# Tuning a nanobody against ribosomal protein bS20

The target, small ribosomal subunit protein bS20: MAHHKSAIKRIKQNEKRNARNRHQKSTLKTYIKRVREAVESKDKEAAVAALQVAIPVIDKTATKGVIHKANASRSVSRLTKLVNTLG

The starting nanobody (VHH): QLQLVETGGGLVKPGGSLRLSCVVSGFTIGDSDLAWVRQAPGKELEWVSSILPGVGRTYYEDSVKGRFTISTDNAKNTLYLQMSSLKPEDTAVYYCARESDSIDEDDFDYSHWGQGTQVTVSS

Co-folded model of the target and the binder:
Amino acid sequence: MAHHKSAIKRIKQNEKRNARNRHQKSTLKTYIKRVREAVESKDKEAAVAALQVAIPVIDKTATKGVIHKANASRSVSRLTKLVNTLG
Amino acid sequence: QLQLVETGGGLVKPGGSLRLSCVVSGFTIGDSDLAWVRQAPGKELEWVSSILPGVGRTYYEDSVKGRFTISTDNAKNTLYLQMSSLKPEDTAVYYCARESDSIDEDDFDYSHWGQGTQVTVSS
Repeated sequence: MAHHKSAIKRIKQNEKRNARNRHQKSTLKTYIKRVREAVESKDKEAAVAALQVAIPVIDKTATKGVIHKANASRSVSRLTKLVNTLG
Repeated sequence: QLQLVETGGGLVKPGGSLRLSCVVSGFTIGDSDLAWVRQAPGKELEWVSSILPGVGRTYYEDSVKGRFTISTDNAKNTLYLQMSSLKPEDTAVYYCARESDSIDEDDFDYSHWGQGTQVTVSS
């Protein structure tokens, strides 16, 4: 039974109140994009460097309340997995 | 099959401590990002804490930061949640869960869940 999914969706709704912080989220998206582009280029050294820069930006954005800490954790997790696909 | 099994719940007085355990099988704990999620009676699921072994980072919900510690023991394939200074509002069923690879910002699915362990904080 998938009853956990509807409750998790409500956790995400608290994050929508932060939508007015779009400029700060745009800055965050830039750092995340740099990680993704380095991975697409198959440049592991650049991807690791970009990840190391992006992680503190993600964490700080969550500390300021612009994004929820669960989303910060998820973003770091998914970006790290992506970089690790390069070996 | 992938399984997560929580133990260590129980009845404890306010100010007390408990350590929850989550034994995983079908995957190696050090290769996965994991979370604790709780559900209080009549309430929705609330994320509590996450551990990302690959980057050595842990994250905590504000109300538990400084009181709860998430950790792993790779040799035992076990995730822990050490809970201290427990309050009645910590009363809940606690689940361990394995992060999914979804990047959909509206999708908070975890790929696998344990069955939960009850924690009750009461005088």

The site was largely helical and rich in basic side chains. It centred on the target's Lys69 to Thr80, with Ile55, Asp59 and the N-terminal region nearby. The nanobody met it with all three binding loops (CDR1, CDR2 and CDR3) and part of its framework. Residues are numbered sequentially along each chain, not by an antibody scheme.

All structures and binding outcomes here were computed, and none was tested experimentally. Each variant was built on the running best, initially the starting design, and compared with it.

## 1. Leu52Tyr

The Leu52Tyr mutant was predicted to bind less avidly than the running best. In CDR2, Leu52 had rested against the target's Val76 and Ser77. With tyrosine, the binder could not be placed reliably, so crowding by the larger ring is only a possible explanation.

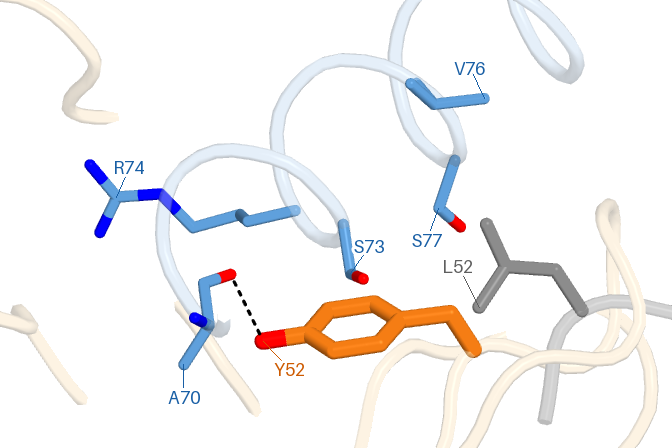
Leu52Tyr, with the old side chain gray, the new one orange, and target residues including Val76 and Ser77 blue. These views use one predicted model apiece and draw its polar contacts as dashes; some don't hold up in repeat predictions, and the text doesn't count them.

## 2. Tyr110Gln

With Tyr110Gln, the binder's modelled hold on the target loosened. This CDR3 tyrosine had leaned on the target's Ile8. The variant gave no trustworthy complex, but polar glutamine would plausibly cover that hydrophobic side chain less well.

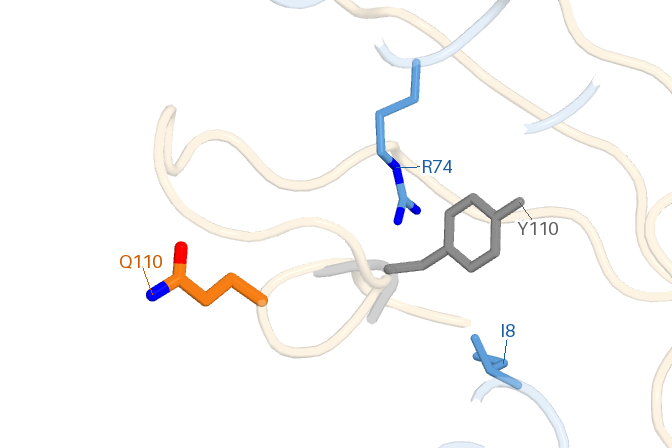
Tyr110Gln laid onto the earlier pose, beside target Ile8 and Arg74.

## 3. Phe108Glu

Phe108Glu made essentially no difference to predicted engagement. In CDR3, Phe108 had packed against the target's Ile8, Lys12 and Arg74, with a backbone hydrogen bond to Arg74; glutamate made just a backbone hydrogen bond to Arg78. Meanwhile, Arg74 switched its salt bridge from the binder's Glu99 to Asp109. Gains and losses may have cancelled, and phenylalanine stayed.

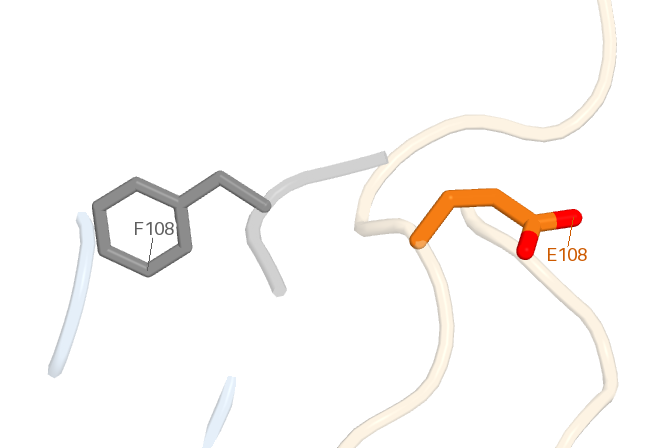
Phe108Glu, with the old binder laid onto the new pose and no target residue near enough to draw.

## 4. Ile103Asn

Carrying Ile103Asn, the binder was expected to bind worse than the running best. Ile103, in CDR3, had only grazed the target's Arg36 and Arg78, and the variant's placement was uncertain. Such light contacts do not explain the loss.

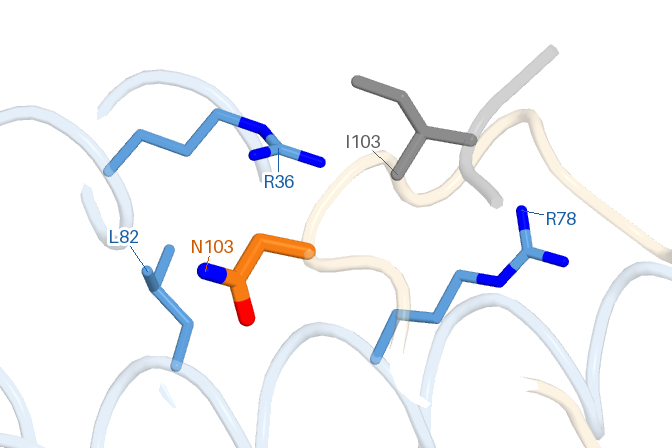
Ile103Asn overlaid on the earlier pose, near target Arg36, Arg78 and Leu82.

## 5. Ser50Asn

The Ser50Asn mutant was computed to bind less avidly. The CDR2 serine had formed a hydrogen bond with the target's Ser73. No dependable arrangement emerged with asparagine, which can also form hydrogen bonds but may have needed more room than was available.

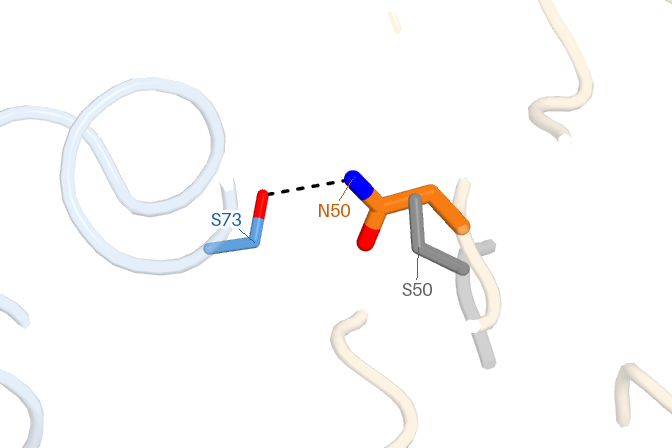
Ser50Asn opposite target Ser73.

## 6. Asp109Glu

With Asp109Glu, the predicted hold was about the same, and the change was not kept. The CDR3 aspartate had packed against the target's Lys5 and formed a salt bridge with it, whereas glutamate lay against Ser6. The binder's Phe108 also lost touch with target Lys12. Neither lysine contact therefore appeared essential.

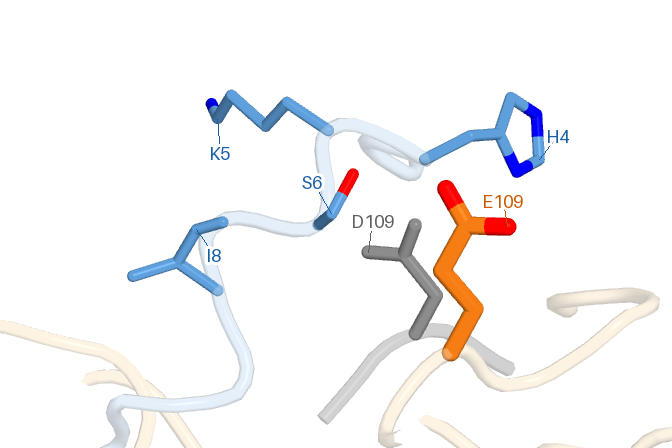
Asp109Glu among target His4, Lys5, Ser6 and Ile8.

## 7. Ser102Asp

The computed outcome of Ser102Asp was a loss of engagement. Ser102, in CDR3, had shared a backbone hydrogen bond with the target's Arg78. An acid might seem a natural partner for arginine, but the variant yielded no reliable complex, leaving the cause unresolved.

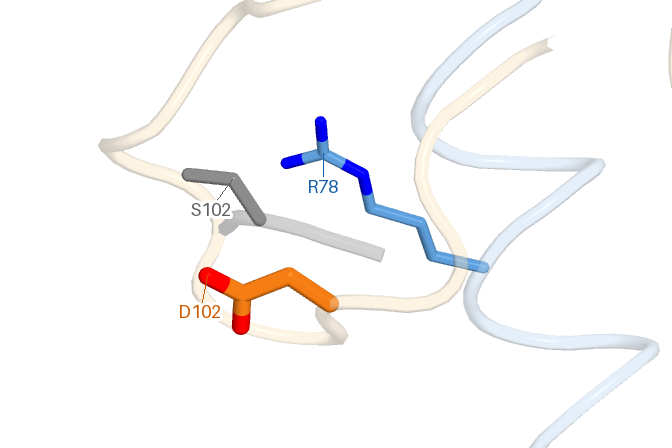
Ser102Asp laid onto the earlier pose, beside target Arg78.

## 8. Phe108Asp

Carrying Phe108Asp, the binder was predicted to bind far better, and it became the running best. Aspartate exchanged phenylalanine's packing and backbone hydrogen bond for a salt bridge with the target's Arg74. Glutamate had offered the same charge without benefit, so the shorter side chain probably mattered, either by positioning the carboxylate or by shaping CDR3.

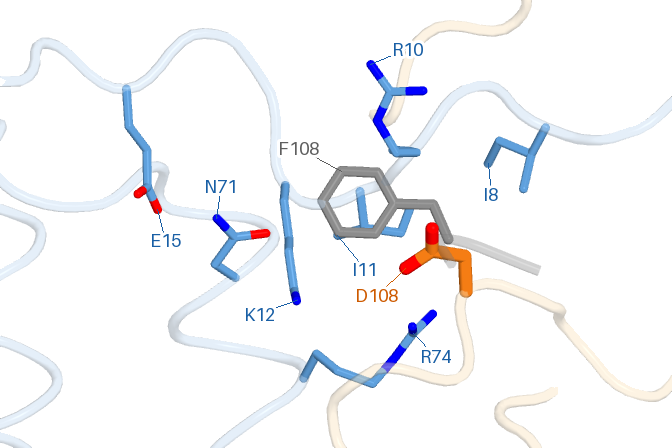
Phe108Asp with target residues including Ile8, Lys12 and Arg74.

## 9. Tyr59Leu

The Tyr59Leu mutant was expected to bind far less avidly than the new running best. In CDR2, Tyr59 had nestled against the target's Asp59, Ala72 and Ser73 and hydrogen-bonded to that aspartate. The variant could not be positioned with confidence. Leucine lacks both the flat ring and the hydroxyl, and either may have been missed.

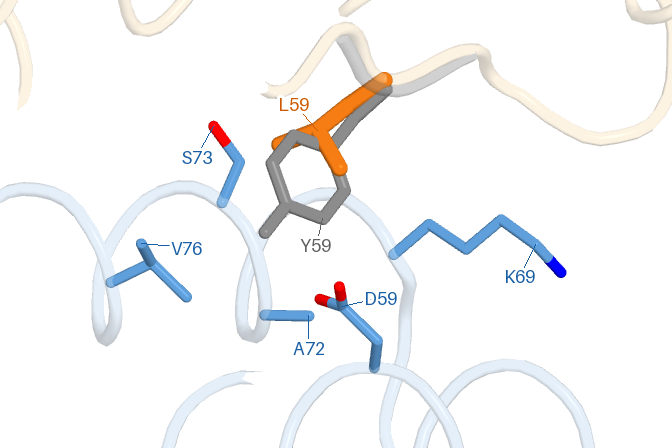
Tyr59Leu overlaid on the earlier pose, near target Asp59, Ala72 and Ser73.

## 10. Arg57Lys

With Arg57Lys, the modelled hold was essentially unchanged, so arginine remained. Lysine preserved this CDR2 position's salt bridge with the target's Asp59, although both it and the binder's Val55 lost their packing against target Ile55. The positive charge seemed more important than that packing.

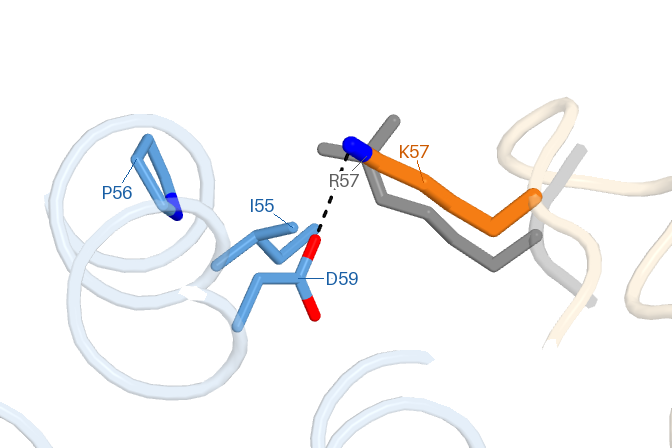
Arg57Lys beside target Ile55, Pro56 and Asp59.

## 11. Asp104Glu

For Asp104Glu, the predicted result was poorer engagement. Both acids at this CDR3 position made a backbone hydrogen bond with the target's Arg78, so the contacts offer no explanation. Even a change that preserves charge can carry a cost.

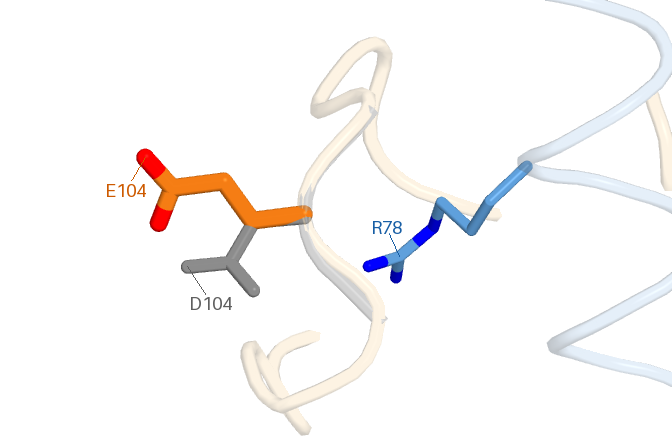
Asp104Glu next to target Arg78.

## 12. Ile103Trp

Carrying Ile103Trp, the binder was computed to bind worse. In the running best, Ile103 now sat against the target's Lys81 and Leu82, and tryptophan reached the same partners. The contacts alone do not account for the loss, but together with the asparagine result it suggests a preference for a medium-sized hydrophobic residue.

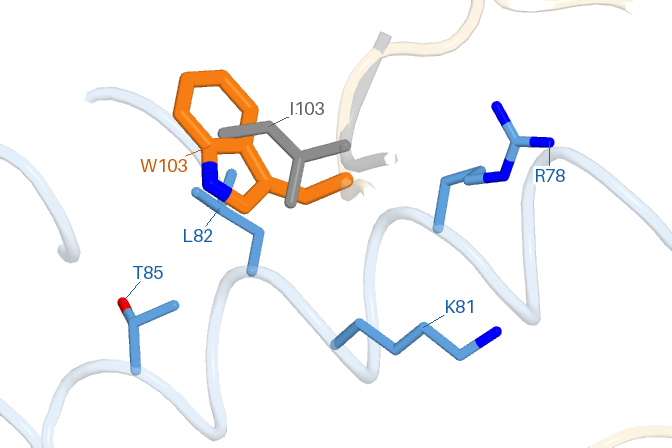
Ile103Trp near target Arg78, Lys81, Leu82 and Thr85.

## 13. Ser50Ala

The Ser50Ala mutant was predicted to bind more avidly and became the running best, retaining Asp108. Alanine gave up the hydrogen bond to the target's Ser73 and merely brushed it, while the binder's Asp107 lost a backbone hydrogen bond to target Arg74. Lost bonds do not explain a gain. Possibly serine's bond had not repaid the cost of stripping water from its hydroxyl.

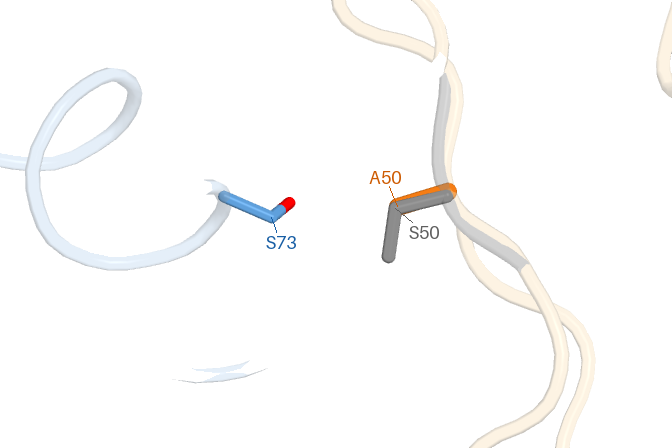
Ser50Ala opposite target Ser73.

## 14. Asp107Ala

With Asp107Ala, the computed hold loosened greatly. Asp107, in CDR3, had made a backbone hydrogen bond with the target's Arg78, which alanine scarcely reached. The binder's Asp33 also lost its packing against target Ser77, and a new salt bridge from binder Asp101 to target Lys81 did not compensate. Asp107 may have supported the loop's shape while complementing the basic surface.

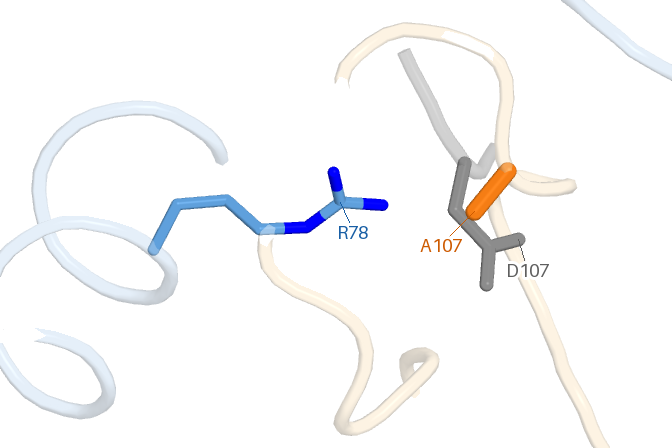
Asp107Ala beside target Arg78.

## 15. Leu52Asp

The modelled outcome of Leu52Asp was a large loss of engagement. Leucine had still covered the target's Val76 and Ser77, and no credible binding geometry emerged with aspartate. Burying a charge beside valine is generally costly. As tyrosine had also fared worse, this spot appeared to suit a nonpolar side chain of moderate size.

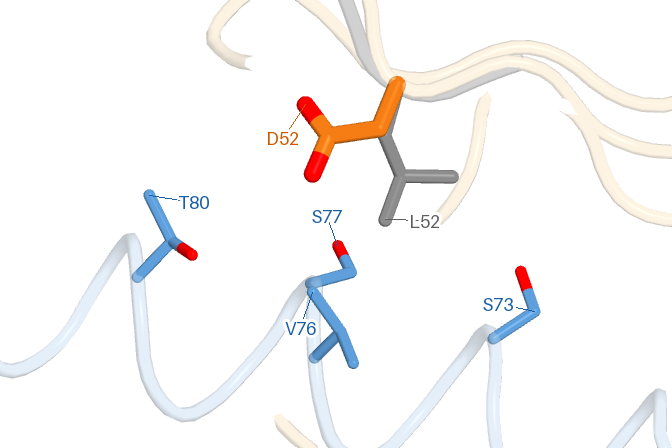
Leu52Asp laid onto the earlier pose, near target Ser73, Val76, Ser77 and Thr80.

## 16. Asp108Arg

Carrying Asp108Arg, the binder was expected to bind worse. By this stage, Asp108 met the target's Arg74 through a backbone hydrogen bond. Arginine kept that bond and added one to target Asn71, and the binder's Ser100 gained one to target Arg78. Placing a positive charge near these arginines probably outweighed the extra bonds.

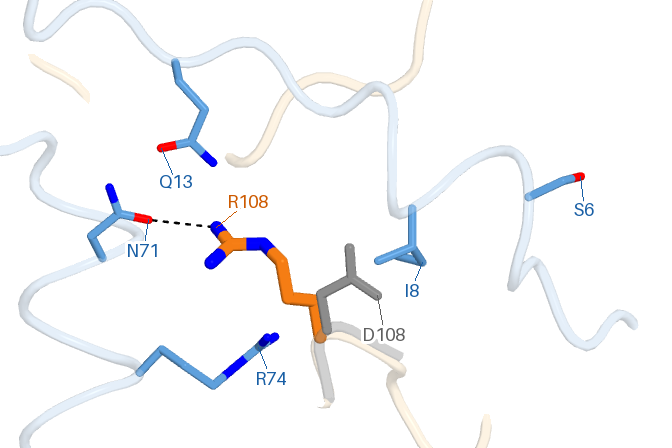
Asp108Arg with target residues including Asn71 and Arg74.

## 17. Glu99Tyr

The Glu99Tyr mutant was computed to bind more avidly, and the change joined Ala50 and Asp108 in the running best. This CDR3 glutamate had formed salt bridges with the target's Arg74 and Arg78. Tyrosine instead hydrogen-bonded to Ser73 and lay across Ser73, Arg74 and Ser77.

Nearby, the binder's Leu52 gained packing against target Ser73, as did binder Asp101 against target Lys81, and CDR3's backbone hydrogen bonds rearranged. A ring fitted along the helix was apparently worth more here than the charge pairs it replaced.

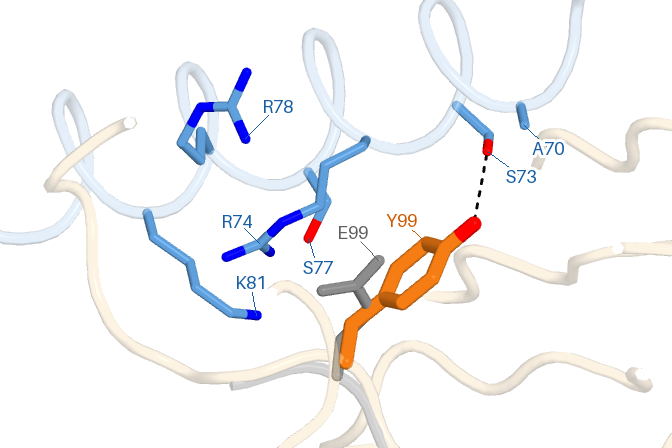
Glu99Tyr with target residues including Ser73, Arg74, Ser77 and Arg78.

## 18. Asp109Pro

With Asp109Pro, the predicted hold loosened. Asp109 had by now formed salt bridges with the target's Arg74 and Arg78, and proline retained only the packing against Arg74. The binder's Tyr99 lost contact with that arginine, although its Glu105 gained a salt bridge to Arg78. Since glutamate had been tolerated earlier, the missing charge is a likely cause, perhaps compounded by proline's rigidity.

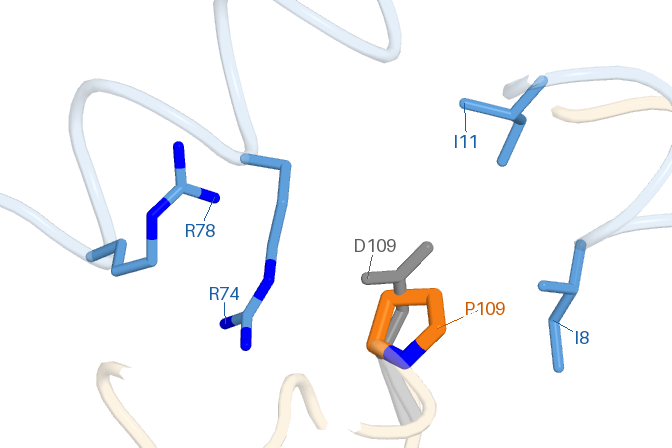
Asp109Pro near target Ile8, Ile11, Arg74 and Arg78.

## 19. Ala50Asn

Ala50Asn brought a large loss in predicted engagement. Asparagine restored the hydrogen bond to the target's Ser73 that alanine lacked, but the binder shifted. Its Asp33, Leu52 and Val55 lost their packing against target Ser77, Val76 and Ile55, respectively. New contacts, including a salt bridge from Asp33 to target Arg74, did not make up for this. Both asparagine variants suggest that space at position 50 was tight.

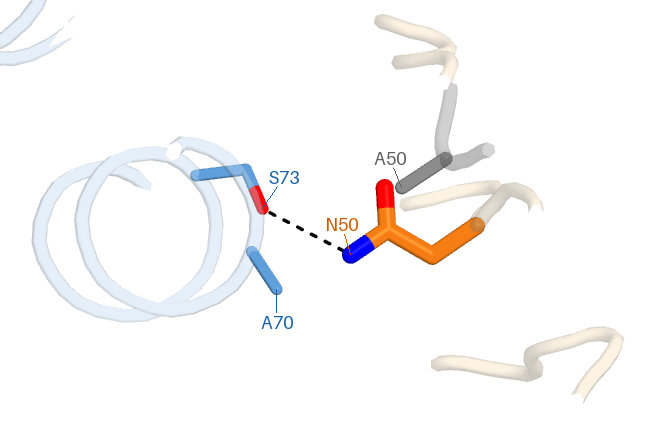
Ala50Asn beside target Ala70 and Ser73.

## The best design and what the target favors

The overall best was variant 17, which combined Ser50Ala, Glu99Tyr and Phe108Asp. It was predicted to bind far better than the starting design, with a confidently modelled interface.

Its sequence: QLQLVETGGGLVKPGGSLRLSCVVSGFTIGDSDLAWVRQAPGKELEWVSAILPGVGRTYYEDSVKGRFTISTDNAKNTLYLQMSSLKPEDTAVYYCARYSDSIDEDDDDYSHWGQGTQVTVSS

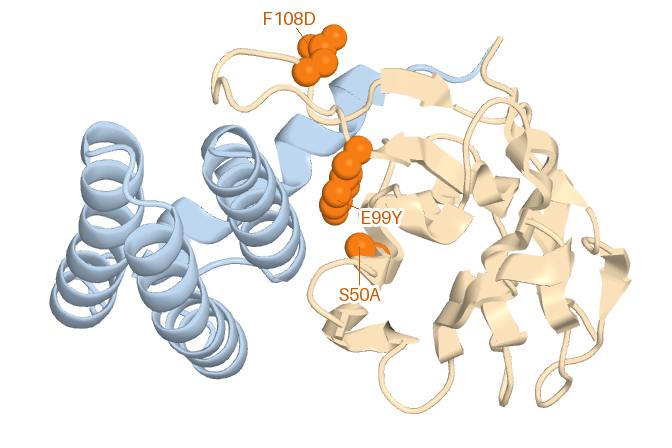
The whole final complex, with the target pale blue, the binder pale orange, and side chains that differ from the start as orange spheres.

The predictions favor a close fit along the target's helix around Ser73, Val76 and Ser77. On the binder, that means tyrosines at 59 and 99 that both pack and hydrogen-bond, a medium-sized nonpolar residue at 52, and a small one at 50, with alanine preferred to serine. Either arginine or lysine at 57 can pair with target Asp59, and isoleucine at 103 suits target Lys81 and Leu82. The binder's Asp33, Trp47 and Asp62 also contacted the target in the final model, but were never varied.

Around the target's Arg74 and Arg78, the predictions favor an acidic CDR3, with aspartates at 104, 107 and 108 and an acid at 109. Those aspartates were not among the final model's main contacts, so they may act partly through loop shape or overall charge. Placement matters, since serine fared better than aspartate at 102, and tyrosine better than glutamate at 99.

The models argue against asparagine at binder position 50, tyrosine or aspartate at 52, leucine at 59, asparagine or tryptophan at 103, glutamine at 110, and removing or reversing the charges at 107 to 109. An added hydrogen bond or salt bridge was no guarantee of better predicted binding, so each is best weighed against the fit of the whole interface.